The target is the SUI1 domain-containing protein from Oxymonadida.

Target sequence, numbered sequentially from 1: MSTNIPGITQVDPFKSEIEETAAGADGLIHLRVQNRVGKKKVTTITGFNDMVNFDAVLKRLQKDFNCGGSIVDDKEFGRVLRVNGDFRDQLKKFLVDNGMVHENQIKIHVG

Starting binder, a nanobody numbered the same way: QVQLQESGGGLVQAGGSLRLSCAASGNINTDGWSGWYRQAPGKEREFVAAINIFGIARYADSVKGRFTISRDNAKNTVYLQMNSLKPEDTAVYYCASEGGIYWGQGTQVTVSS

Computed backbone of the complex, before any changes:
Amino acid sequence: MSTNIPGITQVDPFKSEIEETAAGADGLIHLRVQNRVGKKKVTTITGFNDMVNFDAVLKRLQKDFNCGGSIVDDKEFGRVLRVNGDFRDQLKKFLVDNGMVHENQIKIHVG
Amino acid sequence: QVQLQESGGGLVQAGGSLRLSCAASGNINTDGWSGWYRQAPGKEREFVAAINIFGIARYADSVKGRFTISRDNAKNTVYLQMNSLKPEDTAVYYCASEGGIYWGQGTQVTVSS
């Protein structure tokens, strides 16, 4: 009996049939950290397509990372998901583990 | 325990459409994939489509472009929009949740030529 991955192993046993990801037309999800007043940091996620349930993602991130956050609409980047803190690595793991994108679709920006 | 109730099955002409619903109740865990399998007479049950709470959908090759899975998290309900139906889509459609831990009783879809 192989190691089980909940949901994927029991519902979809053949990975080559999976083409849908969370990434939009450019195919990339961008993780950026911005410095705020008082040495606080905010991580932003951009590049999600319209099928993503942003509220569900934000709620789960706030719970799992014990952090605040928000969803904002940006003229340049569209719908942006923000979490308070520097969570670039944890977000990468979250996105991959929950089947939202492939690892090669994530660009972590240094800053 | 989770209870799953399918609805929306029926008889439809080839080329037509149906929308299946799967309402979940009970002690619901949202951490898994929910979706649809189907079983035609004399055949093994096969994967059709699945979706997680974040909206990421996966499909069997045989239904891509014709079927759309969606989810209403507030209602704990998963939907399967089936367009351009073919006789080979005839089957009992089963809803599954939490990666196949819970199953509904099935709803019959019959596509006539």

The structures and binding effects described here are all computed, not measured.

## Design 1: positions 54, 58 and 59

The mutations are Phe54 to Leu, Arg58 to Ser and Tyr59 to Glu, all in CDR2. Scoring of the trio against the target places it, by prediction, far below the working design, which stays unchanged. In the working design, Phe54 lies against the target's Ala56, Val57, Arg60, Phe94, Asn98 and Met100, while its backbone hydrogen-bonds to the backbone of Asn53. Arg58 rests on the target's Ile18 and Tyr59 on Glu20. The model finds no reliable placement for the variant. Leu54 lacks an aromatic ring to fill the same site, a likely but unisolated cause.

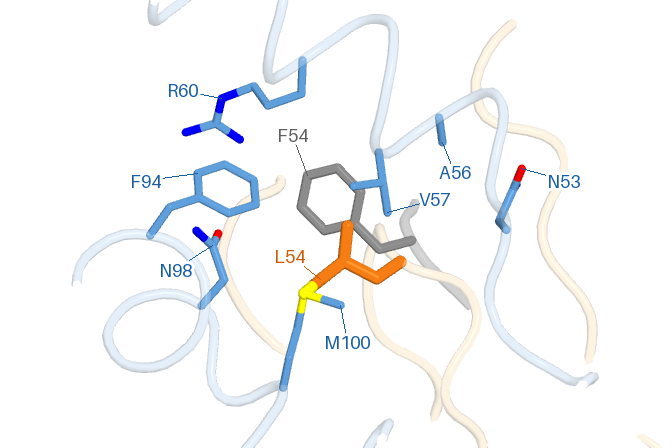
Close-up of Phe54 to Leu, old side chain gray and new one orange, with target residues including Ala56, Val57, Phe94 and Met100 in blue. These views use one predicted model apiece and draw its polar contacts as dashes; a bond that most other predictions lack is treated as absent in the text.

## Design 2: positions 53, 57 and 58

The mutations are Ile53 to Arg, Ala57 to Thr and Arg58 to Leu, again in CDR2. Checked computationally, the set looks like a large binder downgrade, so the working design stands. Ile53 makes only light contact with the target's Asn53, Ala56 and Arg60, Ala57 brushes Glu20, and Arg58 rests on Ile18. No dependable pose emerges for the variant. One plausible problem is charge: Arg53 would bring a second positive group close to the target's Arg60.

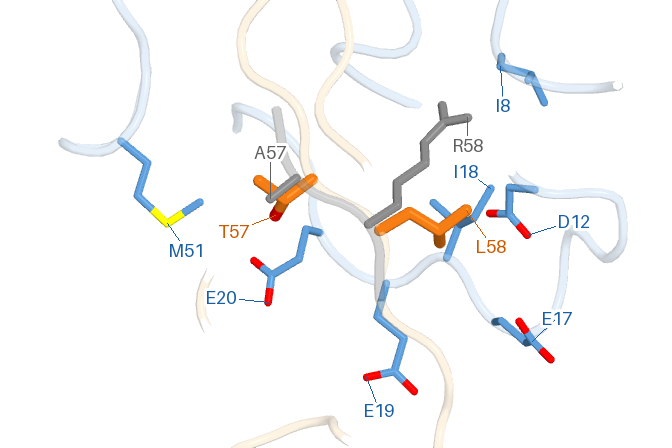
Close-up of Arg58 to Leu and Ala57 to Thr, the variant laid onto the earlier design's pose, with target residues including Ile18, Glu19 and Glu20.

## Design 3: positions 30, 55, 56 and 99

The mutations are Thr30 to Glu in CDR1, Gly55 to Ser and Ile56 to Val in CDR2, and Gly99 to Asn in CDR3. With all four, the complex with the target is predicted to form more readily, and they are carried forward together. Glu30 lightly meets the target's Arg60, Ser55 touches Met51 and Asn53, and Asn99 grazes Val11, Pro13 and Phe14. Val56 keeps Met100 but gives up Ala22. The binder also shifts: Trp33 now lies on the target's Phe14 and Gly99, and Arg58 reaches Phe14, while Phe47 leaves Val11. The added aromatic contact at Phe14 may help, though no single mutation can be credited.

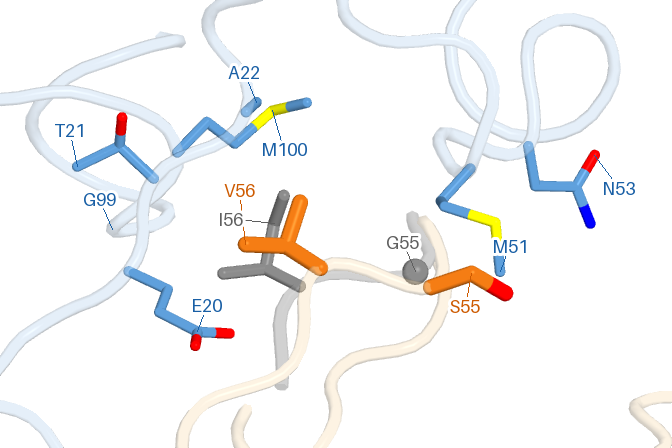
Close-up of Ile56 to Val and Gly55 to Ser, with target residues including Ala22, Met51, Asn53 and Met100.

## Design 4: positions 54, 55 and 59

The mutations are Phe54 to Arg, Ser55 to Arg and Tyr59 to His, all in CDR2. Benchmarked against the working design, the variant ranks far lower for predicted binding and is set aside. Phe54 still fills the site lined by the target's Ala56, Val57 and Phe94, Ser55 lightly touches Met51 and Asn53, and Tyr59 lies on Glu20. The variant has no trustworthy pose to compare. Arg54 probably suits this site poorly, since it replaces a greasy ring with a positive charge near the target's Arg60.

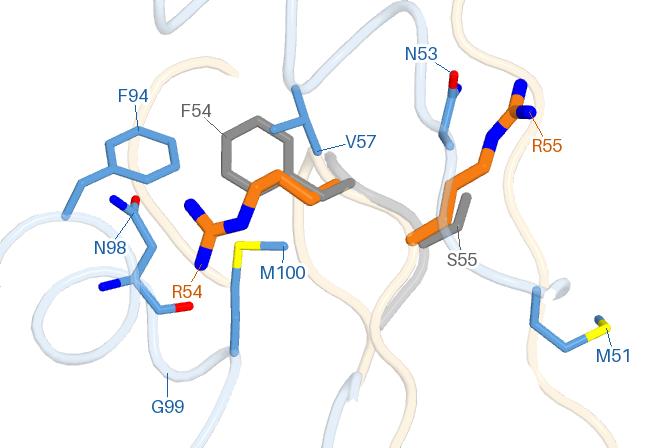
Close-up of Phe54 to Arg and Ser55 to Arg, the variant laid onto the earlier design's pose, with target residues including Met51, Val57, Phe94 and Met100.

## Design 5: positions 55, 58 and 101

The mutations are Ser55 to Phe and Arg58 to Asn in CDR2, and Ile101 to Trp in CDR3. Predicted binding by this variant trails that of the working design by a wide margin, and nothing is carried forward. Arg58 packs against the target's Phe14, and its side chain hydrogen-bonds to the backbone of Gly99. Ser55 has light contact with Met51 and Asn53, and Ile101 with Thr3. The new contacts cannot be read, because the model is unsure of the pose. Asn58 is shorter and uncharged, so it may not replace what Arg58 does.

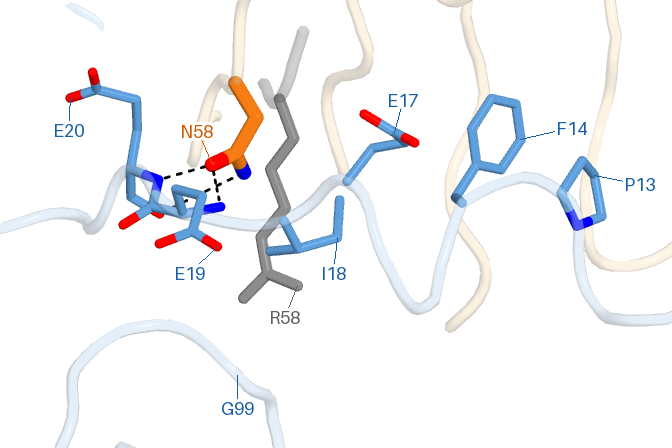
Close-up of Arg58 to Asn, with target residues including Pro13, Phe14, Glu20 and Gly99.

## Design 6: positions 30, 54, 59 and 100

The binder is modified through Glu30 to Phe in CDR1, Phe54 to Lys and Tyr59 to Phe in CDR2, and Gly100 to Ala in CDR3. Its affinity for the target is predicted to fall sharply, and the working design remains. Glu30 sits lightly by the target's Arg60, Phe54 holds its broad hydrophobic contact, Tyr59 covers Glu20, and Gly100 grazes Val11. The variant's binding mode is left unresolved. As with Arg at the same position, Lys54 puts a positive charge where an aromatic ring was, which is the likeliest weakness.

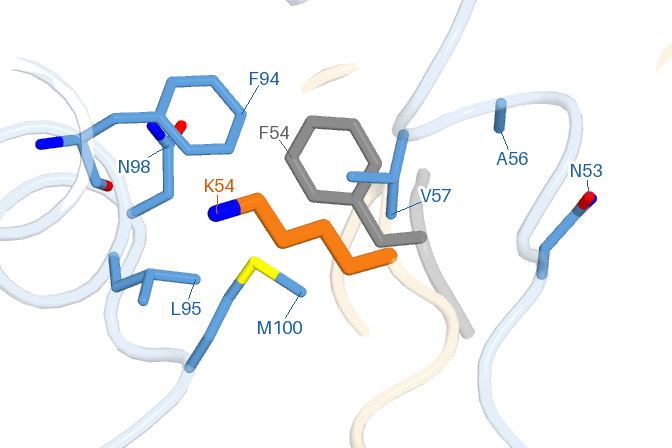
Close-up of Phe54 to Lys, the variant laid onto the earlier design's pose, with target residues including Ala56, Val57, Phe94 and Met100.

## Design 7: positions 33, 55, 57 and 58

The mutations are Trp33 to Tyr in CDR1, with Ser55 to Gly, Ala57 to Thr and Arg58 to Lys in CDR2. Scoring places the set far below the working design in predicted binding, and all four are dropped. Trp33 lies on the target's Phe14 and Gly99. Arg58 also packs on Phe14 and hydrogen-bonds to Gly99's backbone. Ser55 and Ala57 make only light contacts, with Met51 and Asn53 and with Glu20 respectively. The variant cannot be placed with confidence. Tyr33 has a smaller ring system than Trp, which may leave less cover over Phe14.

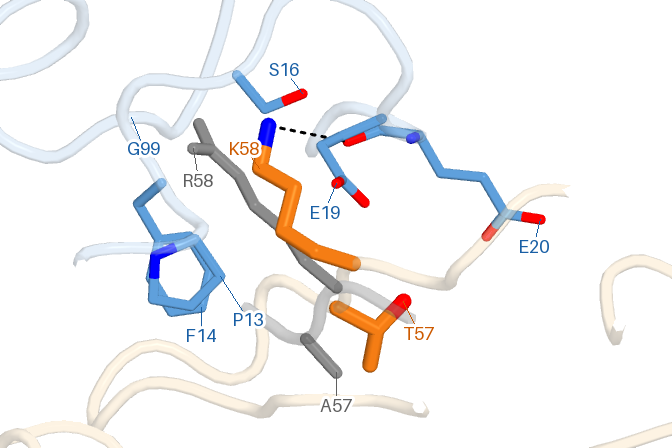
Close-up of Arg58 to Lys and Ala57 to Thr, with target residues including Pro13, Phe14, Glu20 and Gly99.

## Design 8: positions 99, 100 and 101

The mutations are Asn99 to Val, Gly100 to Thr and Ile101 to Asn, all in CDR3. Checked computationally, the trio looks like a binder downgrade, and the working design holds. Before, Asn99 lightly touches the target's Val11, Pro13 and Phe14, Gly100 touches Val11, and Ile101 touches Thr3. Afterwards none of the three has a steady contact. The pose shifts, Trp33 leaves the target's Gly99, and Lys64 settles on Glu20. The loss of Trp33's contact may contribute, but the three mutations cannot be separated.

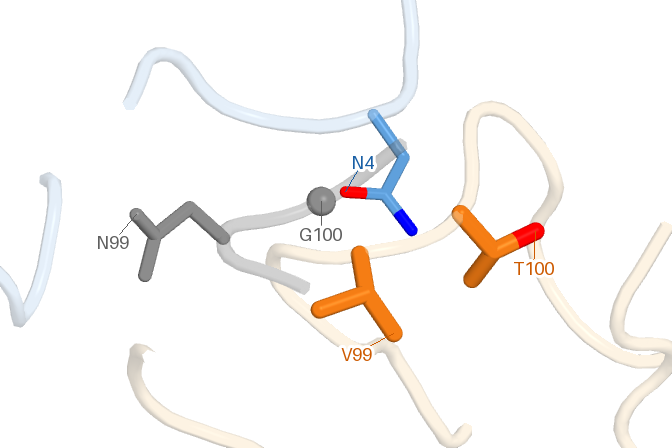
Close-up of Asn99 to Val and Gly100 to Thr, the old binder laid onto the new pose, with target residue Asn4.

## Design 9: positions 31, 55, 56 and 58

The mutations are Asp31 to Ser in CDR1, with Ser55 to Arg, Val56 to Pro and Arg58 to Lys in CDR2. With them, the complex is predicted to form far less readily, so none is kept. Asp31 forms a salt bridge with the target's Arg60, Val56 packs on Met100, and Arg58 serves both Phe14 and the backbone of Gly99. Ser55 is only in light contact with Met51 and Asn53. The variant's pose is too uncertain to interpret. Ser31 has no charge with which to pair with Arg60, a probable part of the loss.

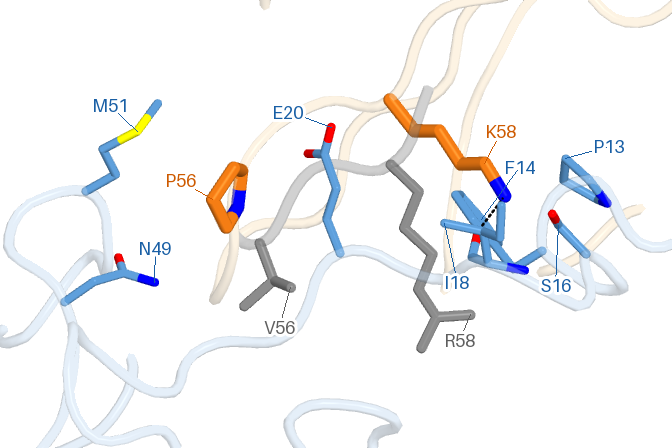
Close-up of Arg58 to Lys and Val56 to Pro, with target residues including Pro13, Phe14, Glu20 and Met51.

## Design 10: positions 53, 98 and 101

The mutations are Ile53 to Tyr in CDR2, with Glu98 to Asp and Ile101 to Asn in CDR3. Benchmarked against the working design, the variant ranks higher for predicted binding, and all three mutations are carried forward. Ile53 only skims the target's Asn53, Ala56 and Arg60, whereas Tyr53 packs firmly on Ala56. Position 98 has no steady target contact before or after, and position 101 keeps its light touch on Thr3. The pose shifts, bringing Val56 onto the target's Ala22 and Lys64 onto Glu20. Tyr53's larger surface is a reasonable explanation, but not an isolated one.

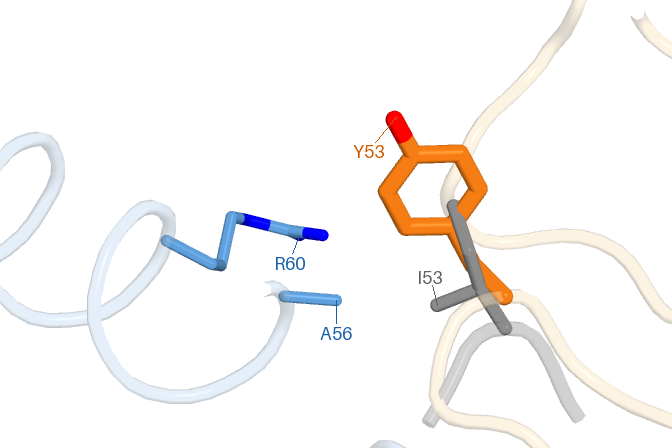
Close-up of Ile53 to Tyr, with target residues Ala56 and Arg60.

## Design 11: positions 31, 54 and 100

The mutations are Asp31 to Ile in CDR1, Phe54 to Tyr in CDR2 and Gly100 to Asn in CDR3. Predicted binding by the variant trails that of the working design by a large margin, and the working design is retained. Tyr54 keeps every contact of Phe54 and adds a hydrogen bond to the target's Arg60. Asn100 gains packing on Ile5. Ile31, however, exchanges the salt bridge with Arg60 for a light touch on Asn98. Losing that charge pair is the clearest visible cost, though it need not account for the whole drop.

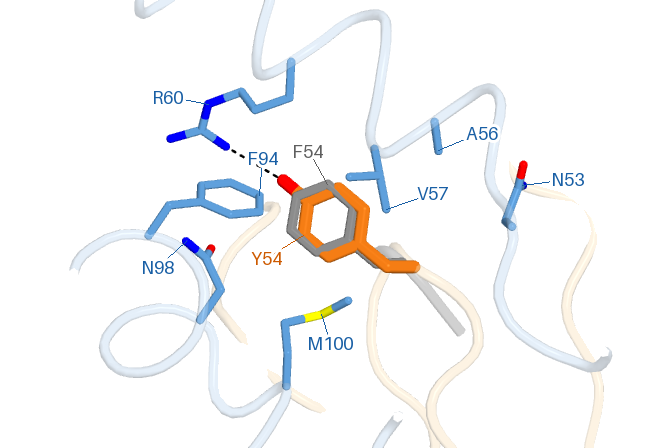
Close-up of Phe54 to Tyr, with target residues including Ala56, Arg60, Phe94 and Met100.

## Design 12: positions 31, 58 and 100

The binder is modified through Asp31 to Glu in CDR1, Arg58 to Phe in CDR2 and Gly100 to Thr in CDR3. Its affinity for the target is predicted to fall steeply, and the mutations are not adopted. Arg58's side chain now hydrogen-bonds to the backbones of the target's Glu20 and Gly99. Phe58 instead packs on Phe14, Ile18 and Glu20. Glu31 only lightly meets Arg60 and Asn98, with no salt bridge, while Thr100 brushes Thr3 and Trp33 gains Pro13. Phe58 offers more greasy contact but cannot replace Arg58's side-chain hydrogen bonds, which may matter here.

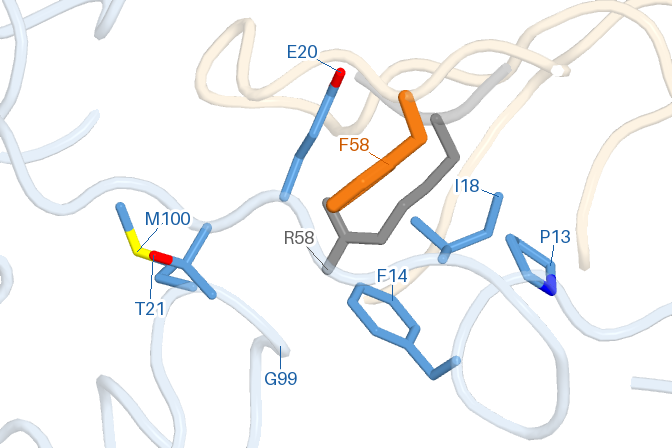
Close-up of Arg58 to Phe, with target residues including Phe14, Ile18, Glu20 and Gly99.

## Design 13: positions 52, 58, 59 and 99

The mutations are Asn52 to Pro, Arg58 to Tyr and Tyr59 to Glu in CDR2, and Asn99 to Leu in CDR3. Scoring places the variant far below the working design in predicted binding, and the working design goes on unaltered. Asn52's side chain hydrogen-bonds to the backbone of the target's Asn98, and Arg58's to those of Glu20 and Gly99. Tyr59 now only brushes Glu20, and Asn99 has no steady contact. The model reaches no settled pose. Pro52 has no polar side chain to replace Asn52's hydrogen bond, one likely weakness among four mutations.

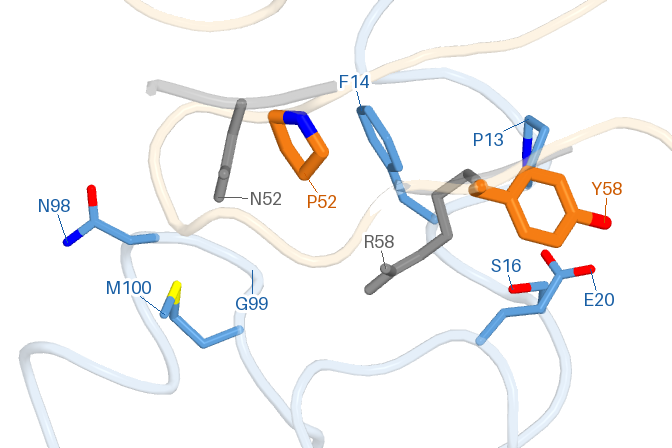
Close-up of Arg58 to Tyr and Asn52 to Pro, the variant laid onto the earlier design's pose, with target residues including Phe14, Glu20, Asn98 and Gly99.

## Design 14: positions 31, 57 and 96

The mutations are Asp31 to Trp in CDR1, Ala57 to Lys in CDR2 and Ala96 to Val in CDR3. Checked computationally, they look like a severe binder downgrade, and the working design is kept. Trp31 packs on the target's Lys59 and Arg60 but cannot form Asp31's salt bridge. Lys57 still only grazes Glu20, adding a touch on Met51, and position 96 has no steady contact either way. The pose shifts, costing Val56 its contact with Ala22 and Lys64 its contact with Glu20. Packing at position 31 seems a poor substitute for negative charge.

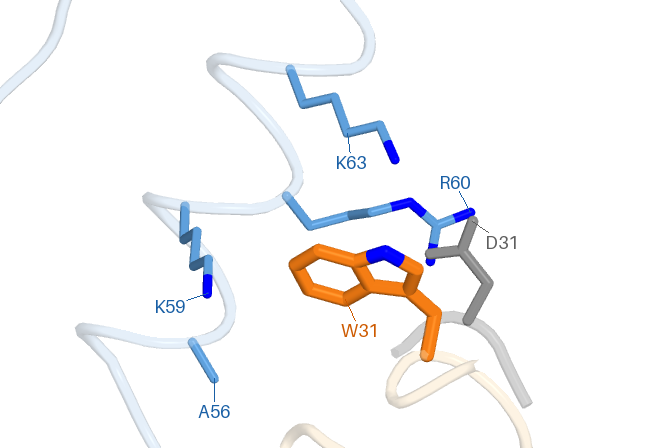
Close-up of Asp31 to Trp, the old binder laid onto the new pose, with target residues Ala56, Lys59, Arg60 and Lys63.

## Design 15: positions 30, 52, 54 and 56

The mutations are Glu30 to Asp in CDR1, with Asn52 to Gln, Phe54 to Trp and Val56 to Ile in CDR2. With them, the complex is predicted to form far less readily, and the working design is unchanged. Glu30 lightly touches the target's Arg60, Asn52 bonds to Asn98's backbone, Phe54 fills its hydrophobic site, and Val56 packs on Thr21, Ala22 and Met100. The variant yields no pose worth reading in detail. Trp54 stays aromatic but is bulkier than Phe, so size may be the difficulty.

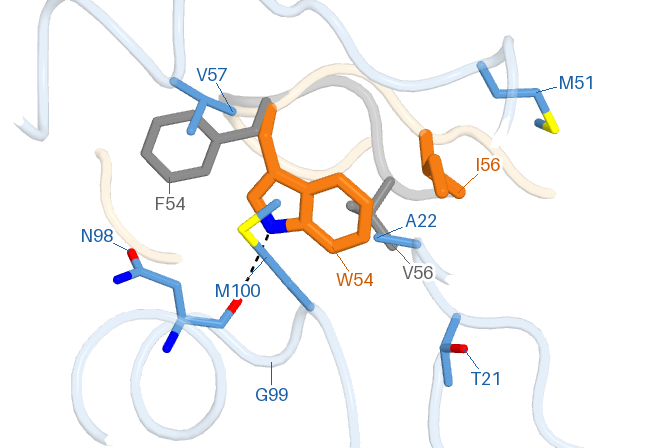
Close-up of Phe54 to Trp and Val56 to Ile, with target residues including Ala22, Val57, Asn98 and Met100.

## Design 16: positions 53, 58 and 99

The mutations are Tyr53 to Thr and Arg58 to Lys in CDR2, and Asn99 to Asp in CDR3. Benchmarked against the working design, the variant ranks far lower for predicted binding, and no mutation is retained. Thr53 reduces Tyr53's packing on the target's Ala56 to light contact with Asn53, Ala56 and Arg60. Lys58 bonds to the backbone of Pro13 and packs there, giving up the backbones of Glu20 and Gly99. Asp99 merely grazes Phe14. Keeping a positive charge at 58 is evidently not the same as keeping Arg's contacts, which may explain part of the loss.

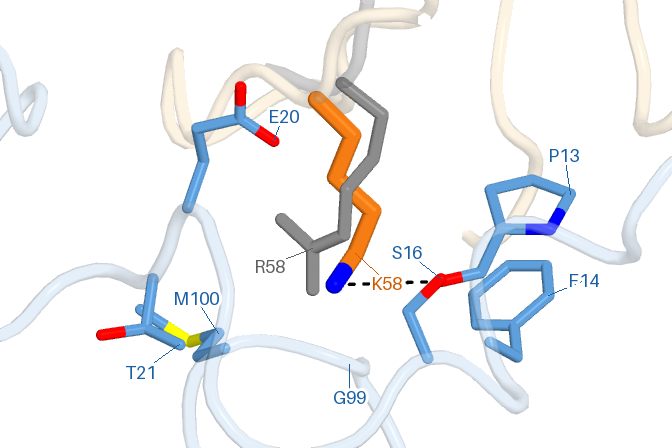
Close-up of Arg58 to Lys, with target residues including Pro13, Phe14, Glu20 and Gly99.

## Design 17: positions 31, 52 and 55

The mutations are Asp31 to Tyr in CDR1, with Asn52 to Thr and Ser55 to Gly in CDR2. Predicted binding by the variant falls far short of the working design's, and the working design carries on. Asp31 pairs with the target's Arg60, Asn52 bonds to the backbone of Asn98, and Ser55 makes light contact with Met51 and Asn53. What replaces these contacts is unknown, as the pose is unreliable. Tyr31 is neutral, so the salt bridge could not survive; that is a probable contributor.

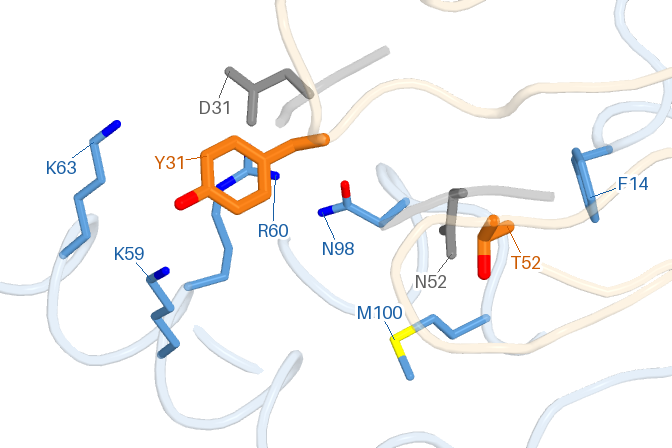
Close-up of Asp31 to Tyr and Asn52 to Thr, with target residues including Lys59, Arg60, Asn98 and Met100.

## Design 18: positions 55, 57 and 59

The binder is modified through Ser55 to Val, Ala57 to Ser and Tyr59 to Gln, all in CDR2. Its affinity for the target is predicted to drop heavily, and the mutations are discarded. Ser55 touches the target's Met51 and Asn53 only lightly, and both Ala57 and Tyr59 just brush Glu20. The variant's placement is not credible enough to show new contacts. Such modest contacts do not explain so large a drop, and the cause stays open.

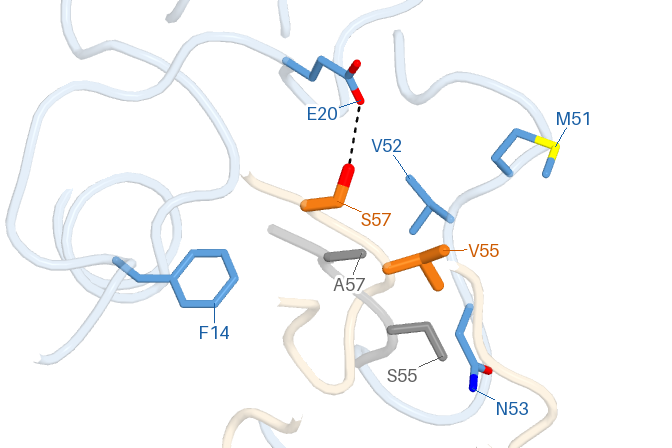
Close-up of Ser55 to Val and Ala57 to Ser, with target residues including Glu20, Met51 and Asn53.

## Design 19: positions 55, 56 and 58

The mutations are Ser55 to Gly, Val56 to Ile and Arg58 to Leu, all in CDR2. Scoring places the trio far below the working design in predicted binding, so the working design stands. Gly55 keeps a touch on the target's Met51 but loses Asn53, and Ile56 keeps Ala22 and Met100 but loses Thr21. Leu58 packs on Pro13 and Ile18 in place of Arg58's hydrogen bonds to the backbones of Glu20 and Gly99. The pose shifts: Trp33 trades Gly99 for Pro13, Phe47 leaves Pro13, Lys64 leaves Glu20, and the binder's Asp61 comes near Glu19, a like charge. Leu58's inability to hydrogen-bond through its side chain is a likely factor.

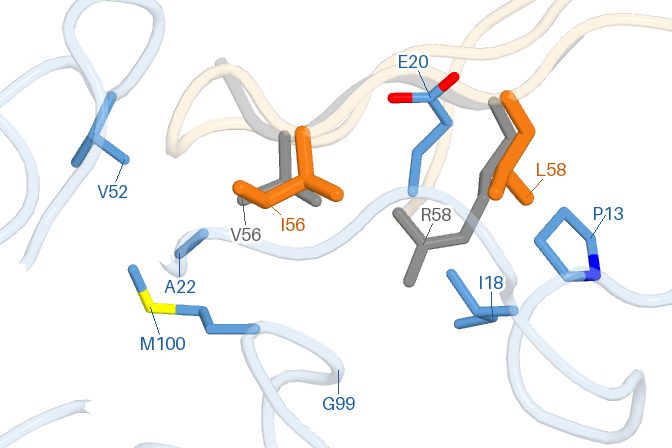
Close-up of Val56 to Ile and Arg58 to Leu, with target residues including Pro13, Ile18, Glu20 and Gly99.

## The resulting design

The best design overall is the one from Design 10, carrying the mutations of Designs 3 and 10. It is predicted to bind far better than the starting binder, with moderate confidence in its interface.

Final binder sequence: QVQLQESGGGLVQAGGSLRLSCAASGNINEDGWSGWYRQAPGKEREFVAAINYFSVARYADSVKGRFTISRDNAKNTVYLQMNSLKPEDTAVYYCASDNGNYWGQGTQVTVSS

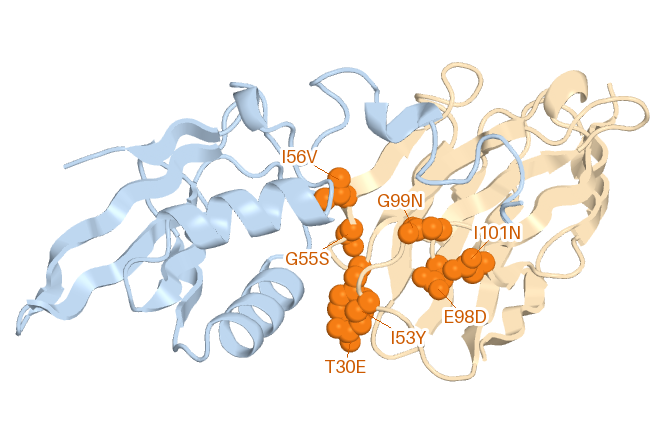
The whole final complex, target pale blue and binder pale orange, with the side chains that differ from the start as orange spheres.

## What this target wants from a binder

The predictions favor a CDR2 centered on Phe54, set among the target's Ala56, Val57, Phe94 and Met100. Leu, Arg, Lys, Tyr and Trp there all appear in losing sets; Tyr keeps the contacts, so its own effect is uncertain. Beside it, Tyr53 suits Ala56 better than the lighter-touching Ile or Thr appear to, and a small Val56 suits Ala22 and Met100.

Polar anchors surround this core. The predictions favor Asp31 for the target's Arg60; even Glu loses the modelled salt bridge. They favor Asn52 for the backbone of Asn98, and Arg58 for the backbones of Glu20 and Gly99, where neither Lys nor greasy replacements reproduce the same bonds. Trp33 adds an aromatic surface against Phe14, and Lys64 a positive charge for Glu20.

The patterns to avoid are positive charge at 53 or 54, neutral side chains at 31, and loss of Arg58. Ser55, Ala57 and Tyr59 touch the target lightly, yet every set changing them from the final design's residues loses, for reasons the contacts leave unclear. CDR3 tolerates some change: Asn101 appears in both a losing and a winning set. Since every design combines several mutations, these are leads to test singly, not settled rules.